# Mutating a minibinder against a Holdemania UbiC transcription regulator-associated domain

The starting design was a helical minibinder of 74 residues, modelled against a UbiC transcription regulator-associated domain protein from Holdemania. All structures and changes in binding described here were predicted, not measured.

Target sequence: MNEEVFVTRQLDQFESITQALEARGFHYTYPILNQSVIEANKLISEQLQIPIATRIFSYRKLRIVEEKPRSIEQVYIEYEKVRGIEALPLENRSLYRVLREQFGYDIRRNEEEIRIVHASEEEARLLHVAEDAEILMSTGLTYLDSVKPFEYFQIVAIPSFFKFRSVTTV

Starting design: MSIEERVEEFKKKIKSYKELRKFLKEIFDEVYDETGDADKAYEVLEDAYLELGGRLWDPRGLYEKFKREQEAKQ

The two are predicted to dock like this:
């Protein structure tokens, strides 16, 4: 039975992908592909507005939804803001729910850029798409109550997984 | 053309990952051949990758691969 499996990404308000999946009643699992504390390189430093070599919580997961891989998500957060997160069970959990419940963090603002890219060999393998397939890539920043970014994220997804919606009032 | 100019020209087109990887290898190899310094070549590779919208989980793996390919030529 092939139900159309997608989430609507509301670009003019924040809703986590997990919240959107749960609203549709979809089953999901999130294997962790990588989790570590690393040092900020130039890109992370520029995106998060922090010094190079600042400690960073790096977290990457595969989103399996209705038993098929749909997206890969990479997250970077300054480690001192989430100290202790490495001891929490994160597999199959909403990261944003953990951030809210364990650290009191509520995302207040989201900046996101969406483009088409071609899958790398590893991405094609993980997402079960053809080598070099066109896939969606979303990158962006989230913010708490500060003008300084809280999180830098990179998401790739099979094109059918996301529908993007925005309402603009002028 | 400078590396920066070549990156800007490459940025203007939709490209396969294979083309992106090939371009990044050319940049890495040029800097390595000129300097003999893999860390310098990696710095230039990472900057180019950033400008081209690369995914952060790829650059270190590409570096290790390109470095091994350079060492095999010697």
């Amino acid at each position: 039975m092939n139900e159309e499996v997608f989430v609507t990404r509301q670009l003019d308000q924040f809703e986590s992908i997990t919240q959107a999946l749960e609203a549709r009643g979809f089953h999901y699992t999130y294997p962790i592909l990588n989790q570590s504390v690393i040092e900020a390189n130039k890109l992370i430093s520029e995106q998060l507005q922090i010094p190079i070599a600042t400690r960073i919580f790096s977290y990457r997961k595969l989103r399996i939804v209705e038993e098929k891989p749909r997206s890969i998500e990479q997250v970077y957060i300054e480690y001192e803001k989430v100290r202790g997160i490495e001891a929490l069970p994160l597999e199959n959990r909403s990261l944003y729910r953990v951030l809210r419940e364990q650290f009191g963090y509520d995302i207040r603002r989201n900046e996101e850029e969406i483009r088409i890219v071609h899958a790398s060999e590893e991405e094609a393998r993980l997402l079960h798409v053809a080598e070099d397939a066109e896939i969606l890539m979303s990158t962006g920043l989230t913010y708490l109550d500060s003008v300084k970014p809280f999180e830098y994220f990179q998401i790739v997804a099979i094109p059918s997984f996301f529908k993007f919606r925005s309402v603009t009032t002028v | 053309m400078s590396i920066e100019e070549r990156v800007e020209e490459f940025k203007k087109k939709i490209k396969s990952y294979k083309e992106l990887r090939k371009f990044l290898k050319e940049i890495f190899d040029e800097v390595y051949d000129e300097t003999g310094d893999a860390d310098k070549a990696y710095e230039v590779l990472e900057d180019a990758y950033l400008e081209l919208g690369g995914r952060l989980w790829d650059p270190r793996g590409l570096y290790e691969k390109f470095k091994r390919e350079q060492e095999a030529k010697q």

The loop after the binder's third helix lay across the target's strands. From it, Arg55 formed a salt bridge with target Glu123, hydrogen-bonded to the His118 backbone and rested on Met137. Binder Leu56 nestled among target Leu43, Ile44, Tyr76, Tyr152 and Gln154, while binder Trp57 lay against Arg60, Gln74, Glu123, Gln154 and Val156.

On one flank, binder Lys15 and Tyr17 made backbone hydrogen bonds to target His118 and Asp132, respectively. On the other, binder Glu46 hydrogen-bonded to target Asn41, and binder Leu50 met target Leu43.

Each trial mutated the baseline, meaning the best binder up to that point.

## Trial 1: S16T and L56T

The sequence containing S16T and L56T was predicted to bind the target more tightly. Loop residue Thr56 gave up leucine's contacts with target Leu43, Ile44 and Tyr152, but its hydroxyl hydrogen-bonded to Tyr76 and Gln154. Binder Trp57 lost its hold on target Glu123, and loop position 16 still only grazed target His118 and Asp132. The new hydrogen bonds offered a plausible explanation, though neither mutation was tested alone. Both entered the baseline.

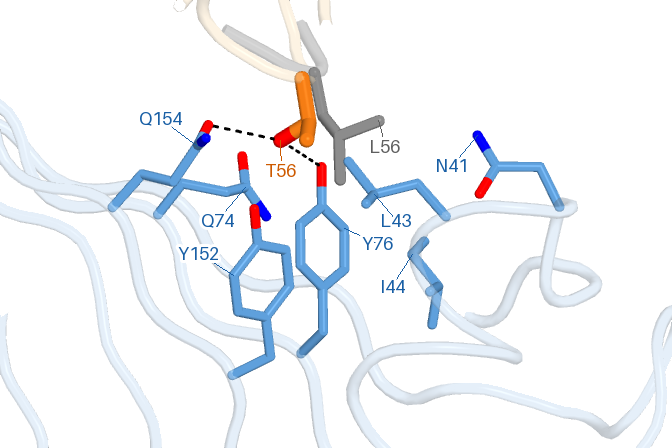
L56T beside target Leu43, Tyr76 and Gln154, with the old side chain gray, the new one orange and target residues blue. Only one of the repeated predictions is pictured each time, with dashes for its possible hydrogen bonds; the text follows the consensus of the predictions, so the two can differ.

## Trial 2: T16S and E46K

The binding outlook for T16S with E46K was likely negative, and both were dropped. Binder Glu46, in helix 3, had hydrogen-bonded to target Asn41, and a lysine side chain cannot accept such a bond. Serine also removed a methyl group near target His118. The variant could not be placed reliably, so the cause stayed open.

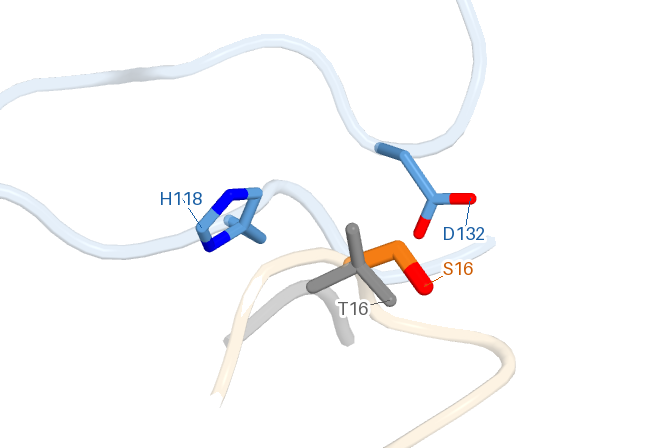
T16S near target His118 and Asp132.

## Trial 3: Y17P and W57Y

In silico, the affinity of the Y17P and W57Y variant declined sharply relative to the baseline, which was kept. Binder Tyr17, in helix 2, had lain along target His118, Ala119 and Ser120, its backbone bonded to Asp132. Proline lacks both the aromatic ring and a backbone NH, while tyrosine at 57 would cover less of the target's strands than tryptophan. Either could have hurt.

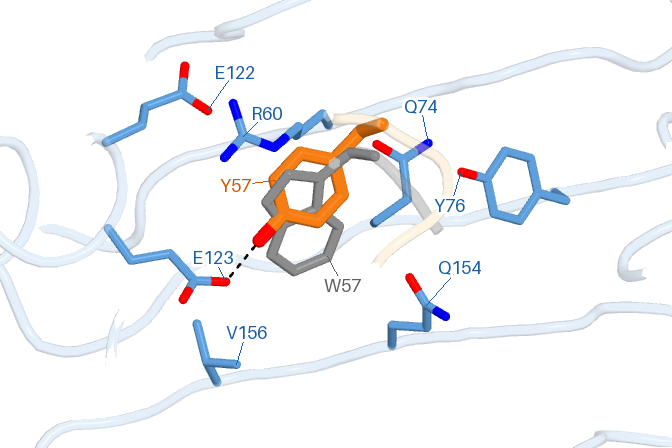
W57Y among target Arg60, Gln74, Gln154 and Val156.

## Trial 4: T16F and E46L

Checked in silico, T16F with E46L looked like a major downgrade and was discarded. No dependable binding mode emerged. Phenylalanine may have crowded the loop beside target His118 and Asp132, and leucine could not replace glutamate's hydrogen bond to target Asn41.

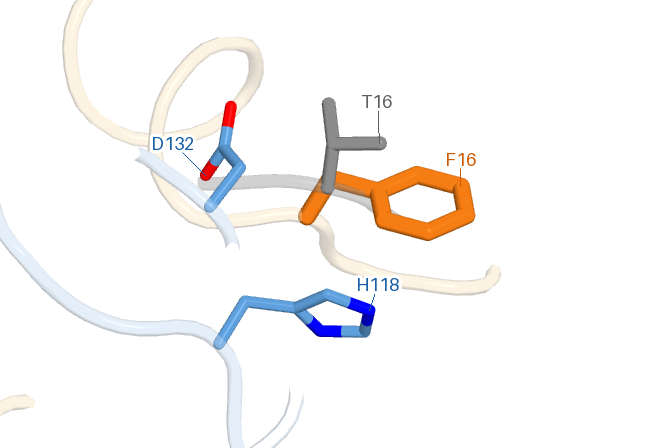
T16F beside target His118 and Asp132.

## Trial 5: Y17N and T56L

If Y17N and T56L went ahead, the baseline was expected to remain the better binder, so it stayed. Restoring leucine removed the hydroxyl that had bonded to target Tyr76 and Gln154, and asparagine offered less surface than tyrosine to target His118 through Ser120. Both explanations were tentative, since the variant's placement was uncertain.

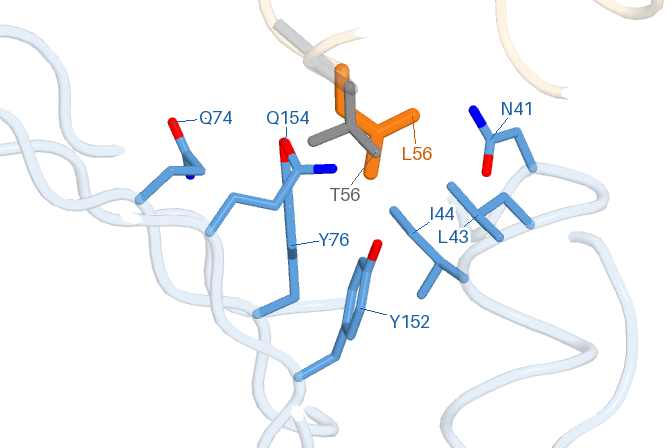
T56L among target Leu43, Tyr76, Tyr152 and Gln154.

## Trial 6: W57Y and D58Y

The sequence containing W57Y and D58Y was predicted to bind more loosely and was set aside. Binder Trp57 had spanned target Arg60, Ile72, Gln74, Gln154 and Val156, whereas Asp58, in helix 4, had only brushed target Ser120. A smaller ring at 57 may have fitted that broad patch less well, but its effect could not be separated from the added bulk at 58.

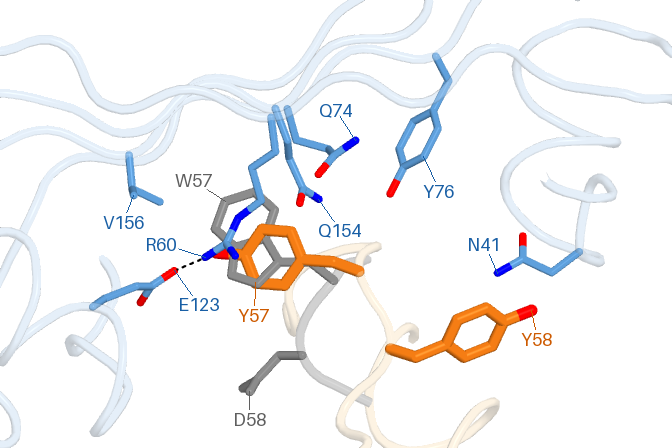
W57Y and D58Y with target Arg60, Gln74, Glu123 and Val156.

## Trial 7: L50K

For L50K, the predicted binding outlook was strongly negative, so leucine stayed. On helix 3, it had made a nonpolar contact with target Leu43. The variant had no clear docking arrangement, but this lone mutation suggested that the spot needed a hydrophobic partner and tolerated lysine's charge poorly.

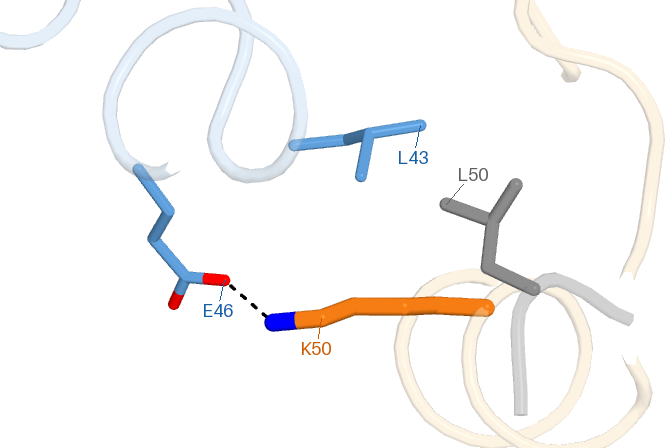
L50K near the target's Leu43 and Glu46.

## Trial 8: K15T and W57E

In silico, affinity with K15T and W57E fell far below the baseline, and neither was kept. Loop residue Lys15 had bonded to target His118 through its backbone, which threonine could in principle also do. Glutamate at 57 put a small, charged group where a broad ring had covered target Ile72 and Val156. That seemed the likelier problem, though it was not isolated.

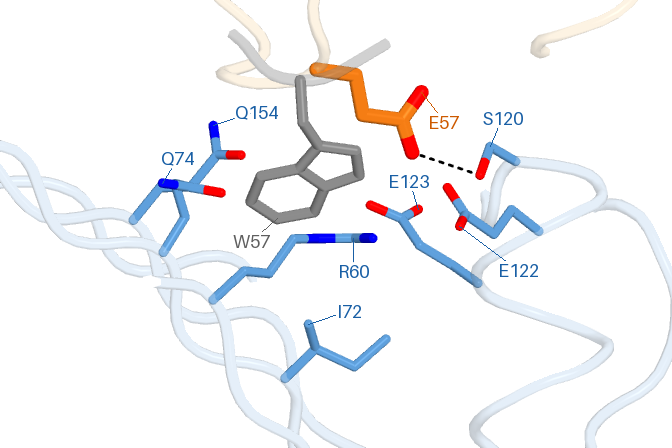
W57E among target Arg60, Ile72, Gln74 and Glu123.

## Trial 9: K15Y and G53D

On a computational check, K15Y with G53D looked like a downgrade, leaving the baseline in place. Both loop positions kept their backbone hydrogen bonds, Tyr15 to target His118 and Asp53 to target Arg115, and binder Gly54 gained one to target Gln154. However, binder Tyr17 slipped off target His118 and Ala119, and binder Glu46 lost its bond to Asn41. Those losses on the flanks may have outweighed the gain.

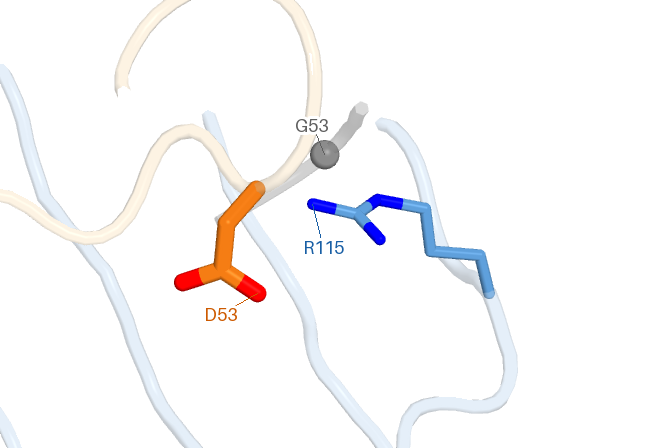
G53D beside target Arg115.

## Trial 10: E46M and T56L

Had E46M and T56L gone ahead, the prediction was that the baseline would bind better, so both were dropped. Each replaced a hydrogen-bonding side chain with a nonpolar one, facing target Asn41 at position 46 and target Tyr76 and Gln154 at 56. Unsatisfied polar groups were a possible cause, with no trustworthy structure to confirm it.

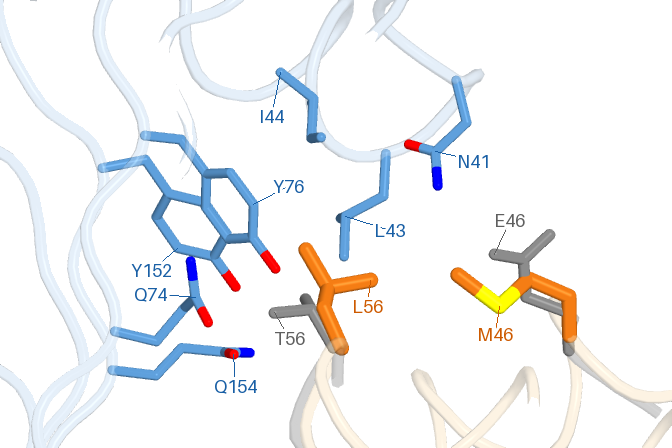
T56L and E46M with target Asn41, Leu43, Tyr76 and Gln154.

## Trial 11: D47E and R55A

The sequence containing D47E and R55A was computed to bind far more loosely and was rejected. Binder Asp47, in helix 3, had scarcely reached target Lys42. Loop residue Arg55, by contrast, had rested on target Val117 and Met137, bonded to the His118 backbone and paired with Glu123. Alanine could not reproduce that network, making it the stronger suspect.

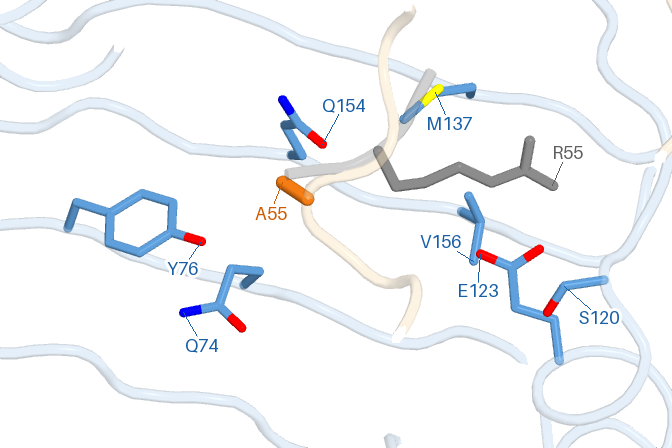
R55A near target Glu123, Met137 and Val156.

## Trial 12: G53E

The binding outlook for G53E was likely negative, and glycine was retained. Its backbone had hydrogen-bonded to target Arg115, so a glutamate might have seemed a natural charge partner. The loop may instead have needed glycine's small size or unusual backbone angles, which would also fit the earlier variant carrying G53D.

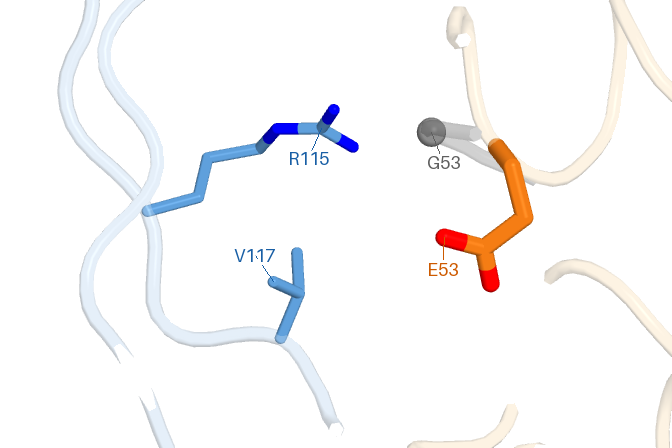
G53E near target Arg115 and Val117.

## Trial 13: D58I

In silico, the D58I variant's affinity improved over the baseline, and it became the new one. Ile58, in helix 4, only skimmed target Ser120 and Glu123, but neighbouring Trp57 regained its packing and hydrogen bond with Glu123. Binder Gly54 gained a backbone bond to target Gln154, while binder Lys18 lost one to Asp132. Removing a negative charge near Glu123 may have helped the tryptophan settle.

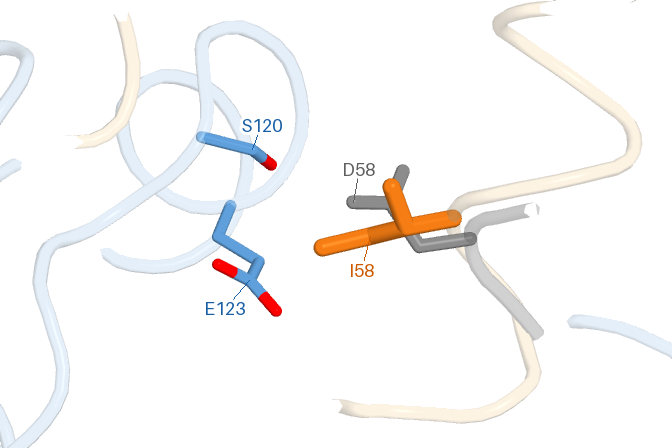
D58I beside target Ser120 and Glu123.

## Trial 14: L20Q and R21K

Checked in silico, L20Q with R21K looked like an upgrade, and both helix 2 mutations were carried forward. Position 20 had no lasting target contact before or after, and Lys21 preserved arginine's salt bridge to target Glu121. Binder Lys18 gained packing and a backbone bond with target Asp132. Meanwhile, binder Gly54 and the Thr56 side chain lost their bonds to target Gln154, and binder Lys65 lost its salt bridge to Glu121. This mixed exchange did not clearly explain the gain.

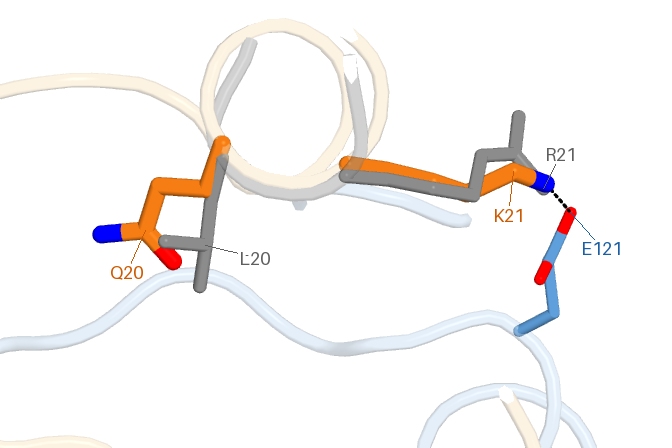
R21K and L20Q with target Glu121.

## Trial 15: I14L and R55V

If I14L and R55V went ahead, the baseline was expected to be much the better binder, so it stood. Loop residue Ile14 had only marginal contact with target His118. Valine at 55 offered some nonpolar surface, but lacked arginine's reach to the target's His118 backbone and its charge for Glu123, probably the greater cost.

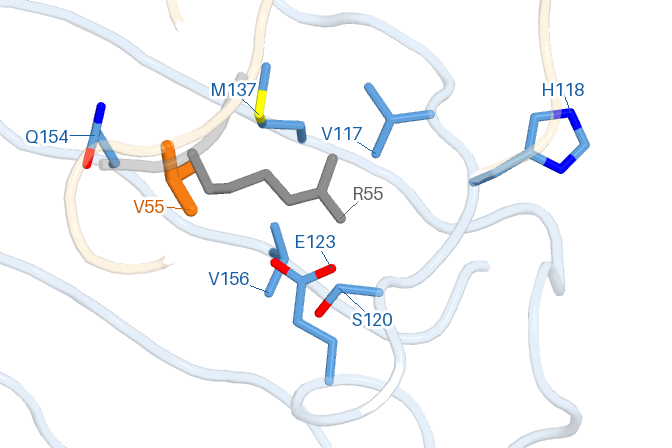
R55V among target Val117, His118, Glu123 and Met137.

## Trial 16: I14L, E46R and L50F

The sequence containing I14L, E46R and L50F was predicted to bind more tightly, and all three joined the baseline. Leu14 made no persistent target contact. Arg46 only grazed target Asn41, as Glu46 had by this stage, and Phe50 kept the contact with target Leu43. A larger hydrophobic face there may have helped, but the contacts did not single out any mutation.

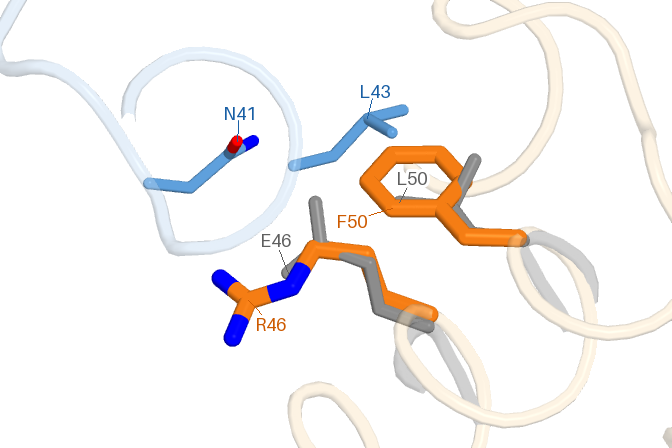
L50F and E46R beside target Asn41 and Leu43.

## Trial 17: Y17S and R55E

The computed binding outlook for Y17S with R55E was strongly negative, and neither was adopted. The variant found no convincing position on the target. Glutamate at 55 would presumably repel target Glu123, which arginine had attracted, while serine removed the ring that had covered target His118, Ala119 and Ser120.

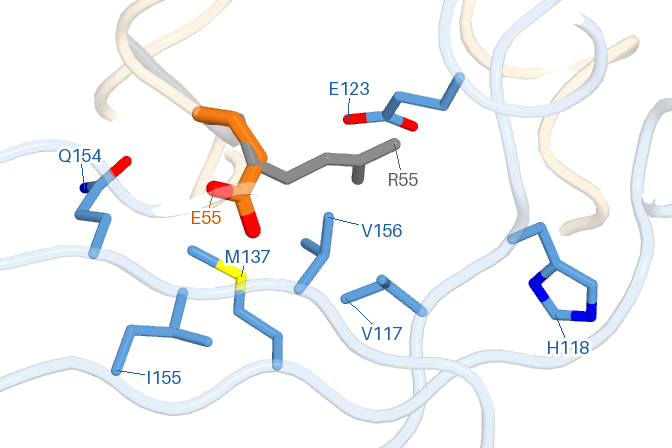
R55E, laid onto the earlier design's pose, near target Val117, His118, Glu123 and Met137.

## Trial 18: T16S and I58F

In silico, affinity with T16S and I58F declined steeply, so the baseline was unchanged. Thr16 had by now settled against target His118 and Asp132, which serine hardly reached, and Phe58 made no stable target contact. Binder Tyr17 lost target His118, Phe50 lost target Leu43, and Gly53 lost its bond to target Arg115. New contacts from binder Lys15, Tyr17 and Gly54 to target His118, Glu121 and Gln154, respectively, apparently did not compensate for what looked like a broad shift in fit.

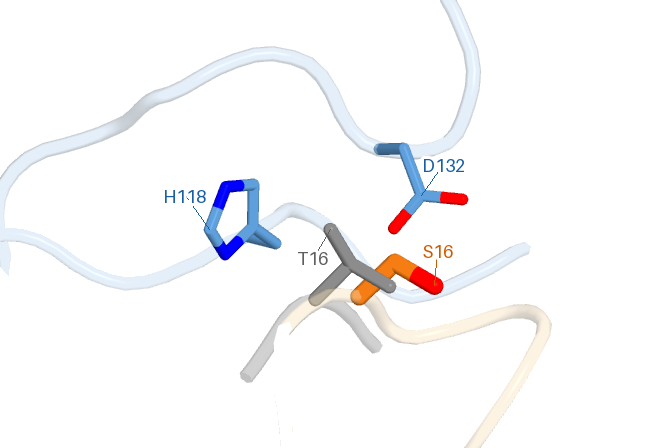
T16S next to target His118 and Asp132.

## The final design

The best design came from trial 16 and was predicted to bind far better than the start. It carried I14L, S16T, L20Q, R21K, E46R, L50F, L56T and D58I.

Final sequence: MSIEERVEEFKKKLKTYKEQKKFLKEIFDEVYDETGDADKAYEVLRDAYFELGGRTWIPRGLYEKFKREQEAKQ

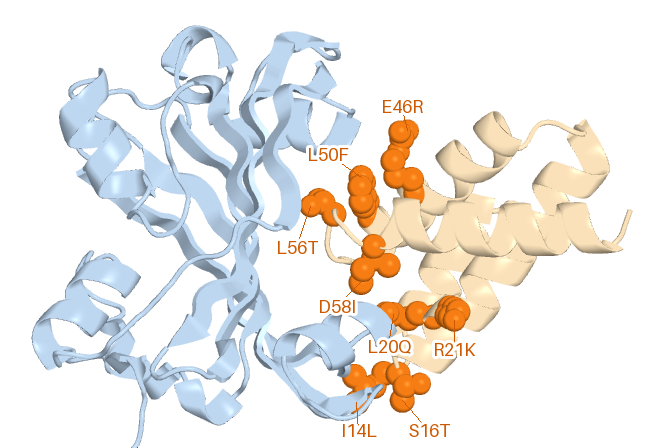
The whole final complex, with the target pale blue, the binder pale orange and side chains that differ from the start as orange spheres.

## What this target wants from a binder

The predictions favored a central binder loop with arginine at 55 to pair with target Glu123 and lie across Val117 and Met137, threonine at 56 to hydrogen-bond to target Tyr76, and tryptophan at 57 to cover the strands. They also preferred glycine at 53 over acidic residues, and isoleucine at 58 over aspartate.

On the flanks, they favored leucine or phenylalanine at binder position 50 against target Leu43. Binder Thr16, Tyr17 and Lys18 supplied packing and backbone bonds around target His118 and Asp132, and a positive side chain at 21 paired with target Glu121.

The clearest things to avoid were lysine at 50 and glutamate at 53, each tested alone. Variants that replaced binder Tyr17, Arg55 or Trp57, moved away from threonine at 16 or 56, or put an aromatic ring at 58 were also predicted to bind worse, although that evidence came from combined mutations.